Interviewer: The target is a low-complexity protein from a Poribacteria bacterium, possibly just one domain of it. The site is made of loops, where asparagines and charged groups lie among tyrosines and aliphatic side chains. How does a binder cover the greasy parts without leaving the polar ones short of partners?

Designer: That is the problem facing this 68-residue helical minibinder. Every structure and binding effect here is predicted by computation, not measured in a laboratory.

Interviewer: The target sequence is: MFLKLRKVKKINGYVVRPDANLKRAELTNTQLQGLNLSGANLFAAKLSSSDLSNVNLSNADLSNAKLDSAQLNYVILKNAKLEGANLSGAQLNYAVLTGARISRVVLRNASLRNADLKNADLRGTDLENANLSQANLSDCDLRGSDLQRANLSGANLSGAKLDGANLDKIQSSETTVLPDSFLLL

The starting binder is: SEARSLFKRNVKIKGVEMSDEQFDKFAAEFEVQFERAKAASDGTGKLSEAQSHAEAIEFVHEIEEAYD

In silico complex, binder last:
Amino acid sequence: MFLKLRKVKKINGYVVRPDANLKRAELTNTQLQGLNLSGANLFAAKLSSSDLSNVNLSNADLSNAKLDSAQLNYVILKNAKLEGANLSGAQLNYAVLTGARISRVVLRNASLRNADLKNADLRGTDLENANLSQANLSDCDLRGSDLQRANLSGANLSGAKLDGANLDKIQSSETTVLPDSFLLL
Amino acid sequence: SEARSLFKRNVKIKGVEMSDEQFDKFAAEFEVQFERAKAASDGTGKLSEAQSHAEAIEFVHEIEEAYD
Repeated sequence: MFLKLRKVKKINGYVVRPDANLKRAELTNTQLQGLNLSGANLFAAKLSSSDLSNVNLSNADLSNAKLDSAQLNYVILKNAKLEGANLSGAQLNYAVLTGARISRVVLRNASLRNADLKNADLRGTDLENANLSQANLSDCDLRGSDLQRANLSGANLSGAKLDGANLDKIQSSETTVLPDSFLLL
Repeated sequence: SEARSLFKRNVKIKGVEMSDEQFDKFAAEFEVQFERAKAASDGTGKLSEAQSHAEAIEFVHEIEEAYD
């Protein structure tokens, strides 16, 4: 039996497919789980409280998107553009954010447990009270970020740049790997 | 196997229907790709849990795209 192939899927009147034009799309509180939206233009899209779990958003443009309280567990955001996005309170556990551009993003109170952020650009990002336990932050750029009260237990920050980051009251553990520059202070 | 479990999970999420024979064929193909990805990792022979899930998600999307 051959696989059943489905034509273009529409959600809220929007075509949802790779490279879709979803600029400023109205997709709040919407079920989008499992979709392939790689390369999609989601610039300034309204995605608050939506379910984006297991979505492929590799190379997508989510700049200025509203993703507050969104479910993004297992999302793939490899090399995605997230500058200016609001992800406050979002769930990004097991997300792949390798090489993502996450500068000036709001991730306050977000959960990024076990997320892979290797090589991500996190400059100036608000991570206050974020849960980054077991996250891979190796070689990421955290300069000027706010990590106040963040949970870094078991996180890997080897090679990360931390100049100007706010590290007040972080939670760490014996398994947290800190960058050499931090350890040499 | 871990590969087969990850493949099954993502076929279910995507809602792709296939015969048992087709499933077994693709599961075996994914296992080869998954082991190759582990071998190509940063010298550890392991993928993070996040990367393991991502491999399966991407593979299921590749199957869907090939039959579009």

Where do they meet?

Designer: The binder's third helix runs across target Y94, Y74, I76 and N54, with binder E58 forming a salt bridge to target K78. Its first helix reaches target N54 and G34, while binder V16, M18, F26 and Y67 gather around target L3. Each step changes the working design, meaning the best so far, and is compared with it.

Interviewer: How should E17D/E64R rank against the starting design?

Designer: Far below it, with no reliable bound arrangement predicted. Binder E17, in a loop, only grazes target F2, L3 and K4, and E64, on the third helix, only grazes target L5. One substitution shortens an acid and the other reverses a charge, but such faint contacts don't explain the loss.

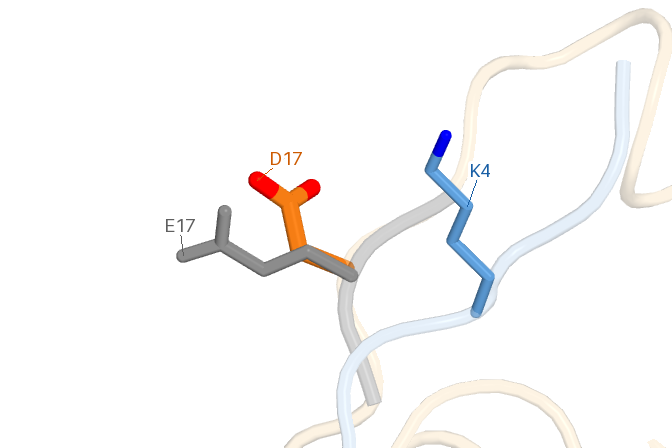
Binder E17D is shown near target K4, with the old side chain gray, the new one orange and target residues blue. Dashes in these pictures mark polar contacts in a single prediction; some don't hold up in repeat predictions, and the text doesn't count them.

Interviewer: Tell me plainly whether H61Y/Y67L helps or harms binding.

Designer: It is predicted to harm it, and the placement becomes uncertain. Binder H61 hydrogen-bonds to the target's G34 backbone and rests against N36 and N56, while Y67 covers target L3 and L5. Tyrosine may be too large among those asparagines, or leucine may cover too little.

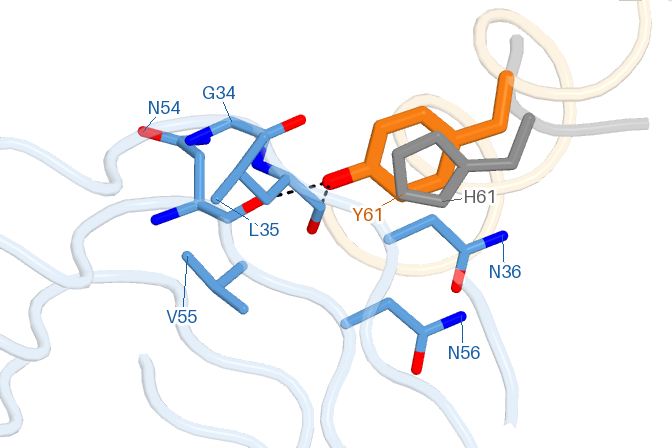
Binder H61Y is shown with target G34, N36, N54 and N56.

Interviewer: Does R9Y/E49I disrupt association with the target?

Designer: No, predicted association is about the same, so neither is kept. On the first helix, R9 skims target N54 and Y74, and tyrosine skims only N54. At binder position 49, isoleucine leans on target Y94 as glutamate does, suggesting that this contact needs no charge. Binder Y67 loses touch with target L3.

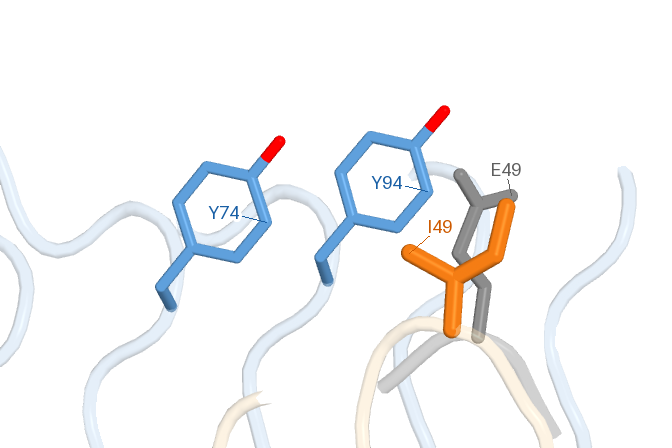
Binder E49I is shown with target Y74 and Y94.

Interviewer: Up, down or flat for A50N/E58D?

Designer: Sharply down in the prediction, with no dependable complex. Binder A50 sits against target Y94, where asparagine may not fit. Binder E58 lies along target I76 and pairs with K78; aspartate keeps the charge but has less reach. Either could be responsible.

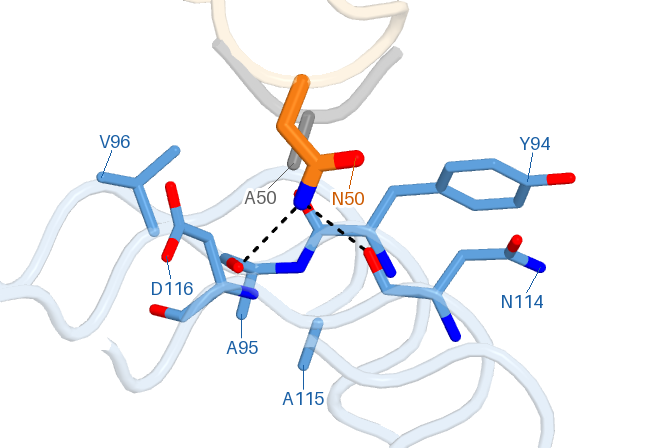
Binder A50N is shown with target Y94, V96, N114 and D116.

Interviewer: Where does I13L/A50Q rank?

Designer: Far below the working design, as computed, and without a settled position on the target. Binder I13 meets target N54, and leucine branches differently. Glutamine again enlarges position 50 beside target Y94. Both losses involving A50 fit a shortage of room, though neither isolates it.

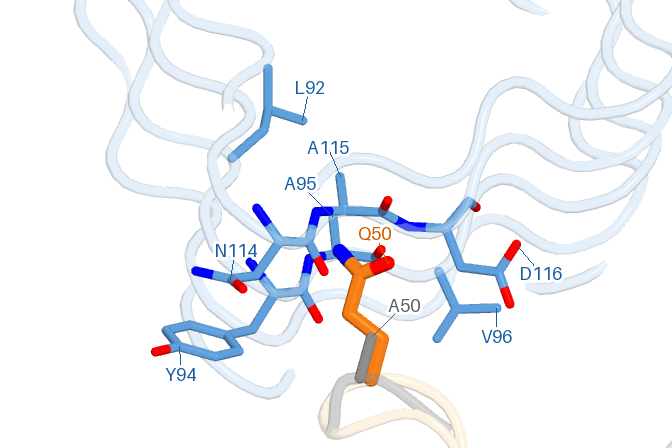
Binder A50Q, laid onto the earlier design's pose, is shown with target Y94, V96, N114 and D116.

Interviewer: Does I57K/H61M help or harm?

Designer: The model predicts great harm and cannot place the binder convincingly. Lysine brings a charge to where binder I57 nestles against target N54 and I76. Methionine cannot donate the hydrogen bond that H61 gives the target's G34 backbone. Both are plausible costs.

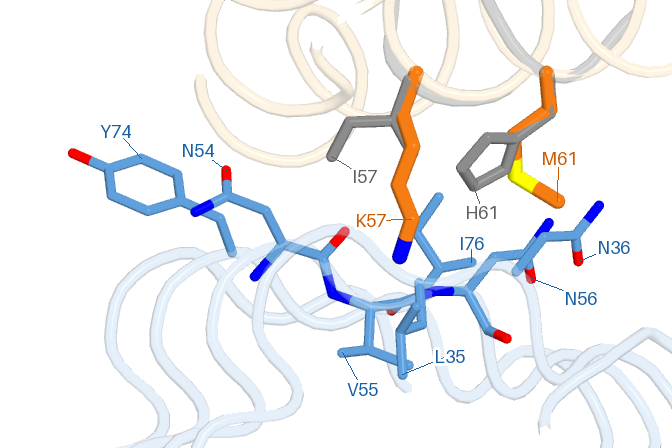
Binder I57K/H61M, laid onto the earlier design's pose, is shown with target N36, N54, N56, Y74 and I76.

Interviewer: Does I57V alone disrupt association?

Designer: Yes, severely in the prediction, leaving no trustworthy binding mode. Valine is still hydrophobic and branched, just one carbon smaller. I infer that the binder needs isoleucine's full reach to fill the space by target N54 and I76.

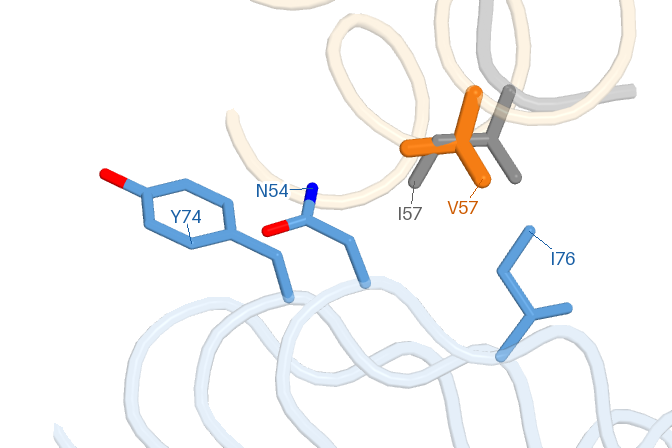
Binder I57V is shown with target N54, Y74 and I76.

Interviewer: Which way does N10Q/H53S move binding: up, down or flat?

Designer: Up, by prediction, and this becomes the working design. Binder N10, on the first helix, hardly reaches target N54, whereas the longer glutamine hydrogen-bonds to it. On the third helix, serine keeps histidine's contact with target Y74, and binder E49 gains a hydrogen bond to that tyrosine, perhaps because there is more room. Binder F26 loses contact with target L3. The credit belongs to the pair.

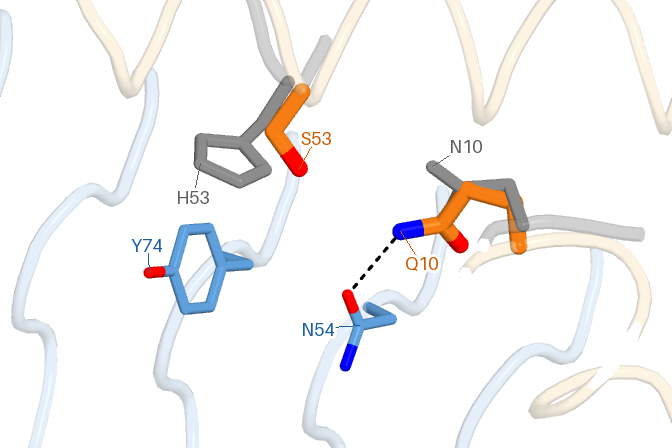
Binder N10Q/H53S is shown with target N54 and Y74.

Interviewer: How should H61N/E64Q rank against that design?

Designer: Above it in predicted binding, so both substitutions carry forward. Binder N61 stays against target N36 but gives up histidine's hydrogen bond to the G34 backbone, while binder K14 gains contact with G34. Neither E64 nor Q64 touches the target steadily. A compact amide may suit the asparagine-rich surface, or removing a charge may help; the contacts don't settle it.

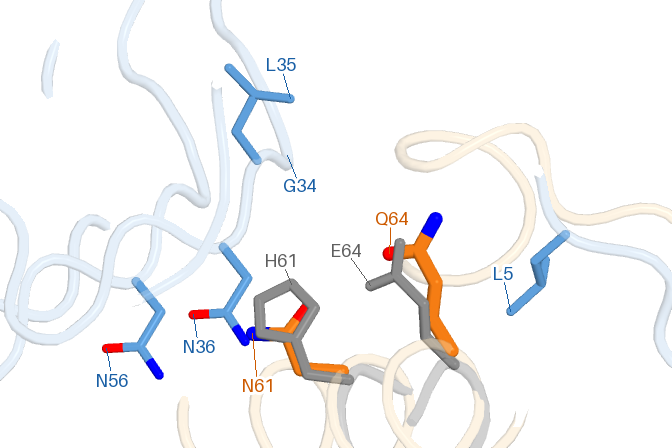
Binder H61N/E64Q is shown with target L5, G34, N36 and N56.

Interviewer: Is Q64L/Y67N a help or a harm?

Designer: Neither, really, in the prediction, and the working design stays. Binder position 64 has no lasting contact with either side chain. Y67 now lies against target M1, and asparagine gives that up, so this contact near the binder's tail seems to contribute little.

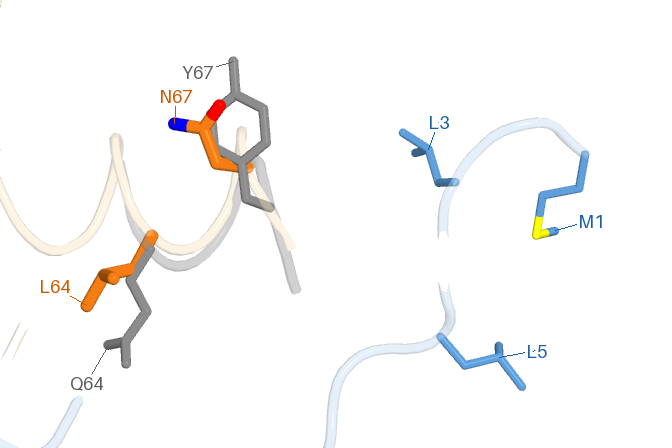
Binder Q64L/Y67N is shown with target M1, L3 and L5.

Interviewer: Is association disrupted by R9E?

Designer: Yes, it is predicted to weaken. In the working design, binder R9 rests against target Y74, and glutamate makes no stable contact. Arginine's long, positive side chain can suit an aromatic ring, and an acid might also repel binder E49, which meets the same tyrosine. The earlier tyrosine variant suggests that arginine itself is not required.

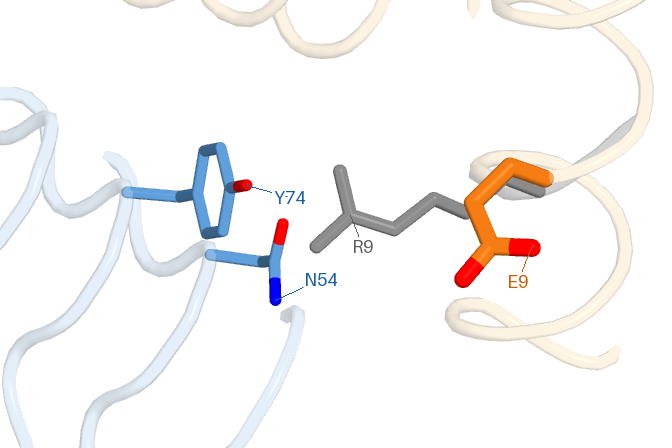
Binder R9E is shown with target N54 and Y74.

Interviewer: Up, down or flat for I57T?

Designer: Steeply down, as modelled, with no credible docking. Threonine keeps the branching but is shorter and puts a hydroxyl by target N54 and I76. Together with valine, it suggests that binder position 57 needs both the size and the nonpolar surface of isoleucine.

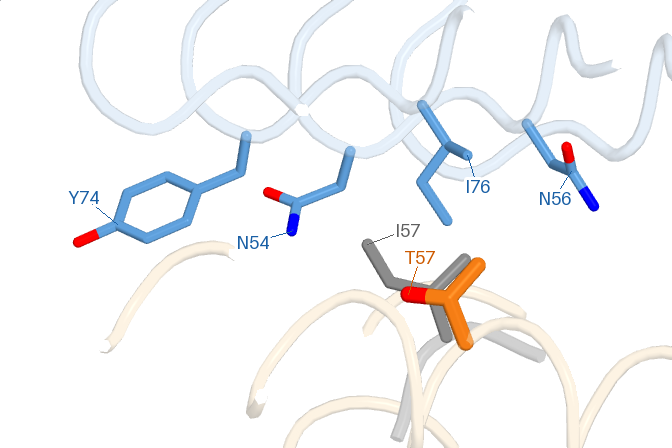
Binder I57T is shown with target N54, N56, Y74 and I76.

Interviewer: Where would you rank Q51I/I63F?

Designer: Far below the working design, with the predicted complex unresolved. Binder Q51 hydrogen-bonds to target D116, which isoleucine's side chain cannot do. I63 has no regular target contact, but a larger ring could disturb the binder's own helices. The lost bond is the more visible explanation, though it isn't isolated.

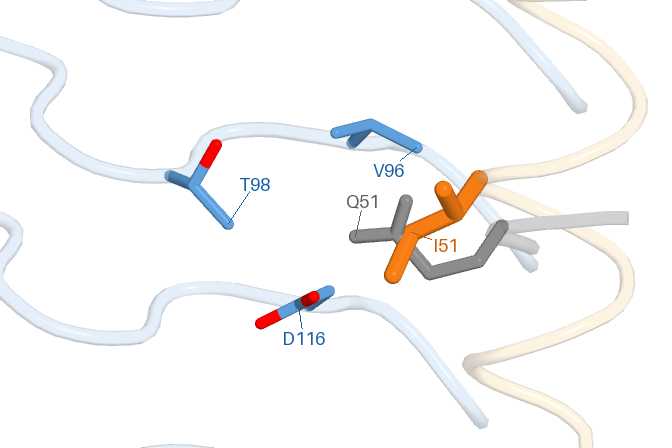
Binder Q51I is shown with target V96, T98 and D116.

Interviewer: Plainly, does R9I/A54Y help or harm?

Designer: It harms predicted binding greatly, and no clear placement emerges. Binder A54 fits against target I76, so tyrosine probably crowds the surface and holds the helix away. Replacing R9 also removes the arginine lying against target Y74, which may add to the cost.

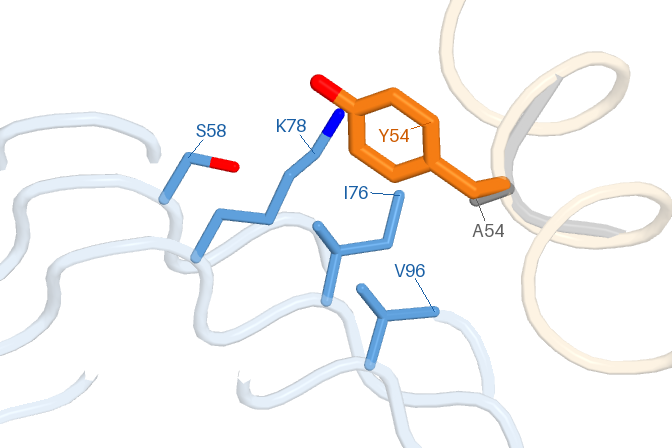
Binder A54Y, laid onto the earlier design's pose, is shown with target S58, I76, K78 and V96.

Interviewer: Does I13Q disrupt association?

Designer: Yes, the predicted loss is large, and the bound geometry is in doubt. Binder I13 presses against target N54, but a polar neighbor does not always call for a polar partner. Isoleucine's particular shape may be what counts, which would also fit the earlier loss involving leucine.

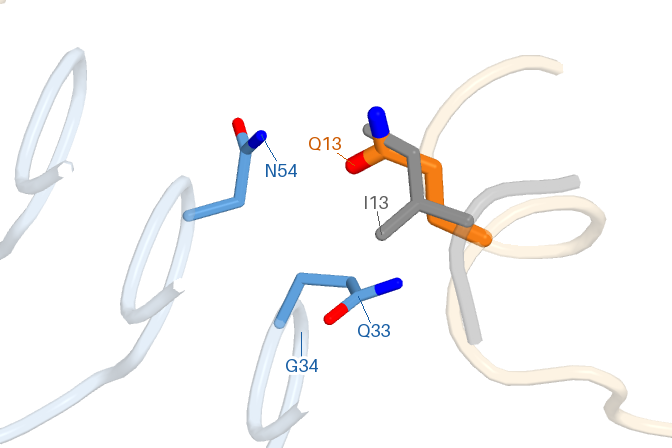
Binder I13Q is shown with target Q33, G34 and N54.

Interviewer: Is Q64M up, down or flat?

Designer: Flat in the prediction, so glutamine stays. Neither side chain holds a contact with the target, although binder E49 no longer leans on target Y74. As with leucine, extra hydrophobic surface at binder position 64 appears to buy nothing.

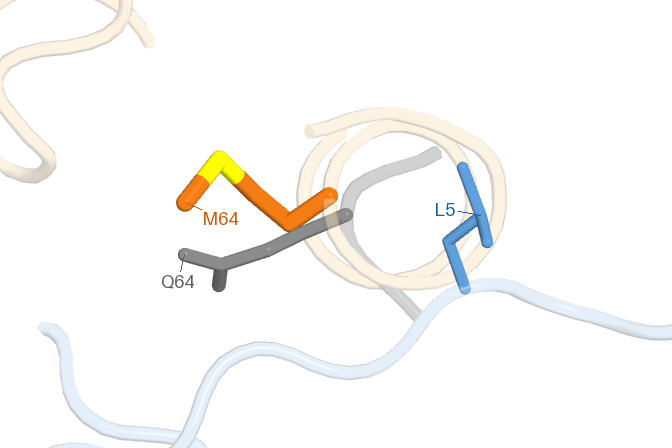
Binder Q64M is shown near target L5.

Interviewer: How does Q10H rank against the working design?

Designer: Far below it in predicted binding, with no well-defined complex. Binder Q10 hydrogen-bonds to target N54. Histidine can form hydrogen bonds too, but its rigid ring probably cannot reproduce the reach and angle of the flexible amide.

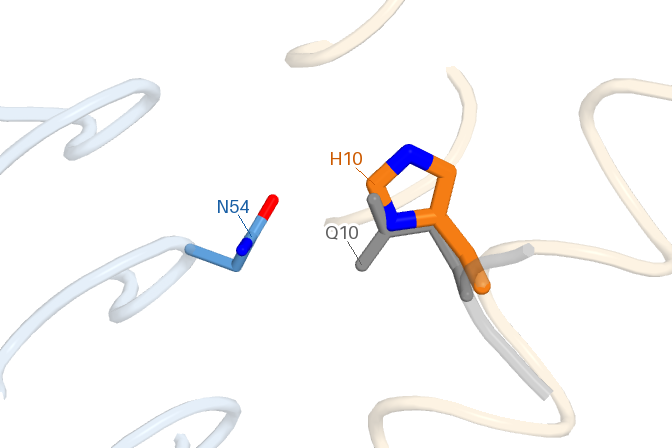
Binder Q10H is shown with target N54.

Interviewer: Does K14A help or harm?

Designer: It is predicted to help, and it is kept. On the first helix, K14 touches target G34 and hydrogen-bonds to its backbone, while alanine only brushes G34 and R6. Elsewhere, binder N61 gains a hydrogen bond to target N56, Y67 regains target L3, and R9 leaves target Y74. Removing a long, positive side chain near target R6 may let the binder settle better, and alanine favors a helix.

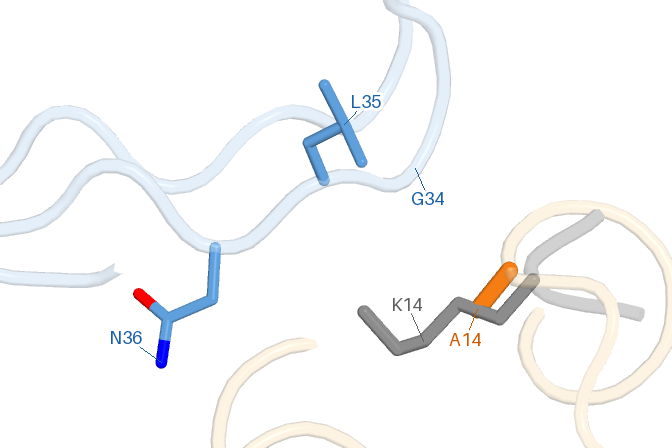
Binder K14A is shown with target G34, L35 and N36.

Interviewer: Which design is best overall?

Designer: The one carrying N10Q/K14A/H53S/H61N/E64Q. Its predicted binding is far better than the start's, and its modelled interface is confident. In that complex, binder Q64 does hydrogen-bond to the target's G34 backbone, and binder E65 to target N36.

Its sequence is: SEARSLFKRQVKIAGVEMSDEQFDKFAAEFEVQFERAKAASDGTGKLSEAQSSAEAIEFVNEIQEAYD

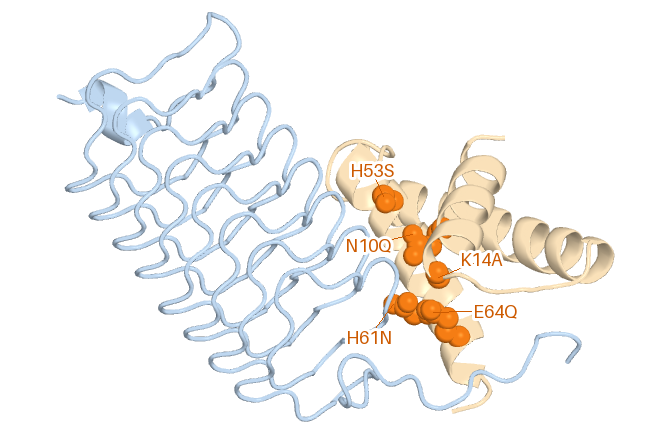
The whole final complex is shown with the target pale blue, the binder pale orange and the side chains that differ from the start as orange spheres.

Interviewer: What does this target want from a binder?

Designer: The predictions favor a close fit around target N54 and I76. The clearest evidence is for isoleucine at binder positions 13 and 57 and glutamine at 10, since single substitutions at each bring large predicted losses. They also favor alanine over lysine at binder position 14.

Paired substitutions give less certain guidance. They favor keeping binder A50 and A54 small against target Y94 and I76, Q51 bonded to target D116, and E58 long enough to reach target K78. They also support serine at binder position 53, beside target Y74, and asparagine at 61, beside target N36 and N56. Binder position 64 accepts several uncharged side chains, and 67 can do without its ring.

The predictions argue against shrinking binder I57, making I13 or I57 polar, placing an acid at position 9, or adding bulk where the third helix lies close to the target.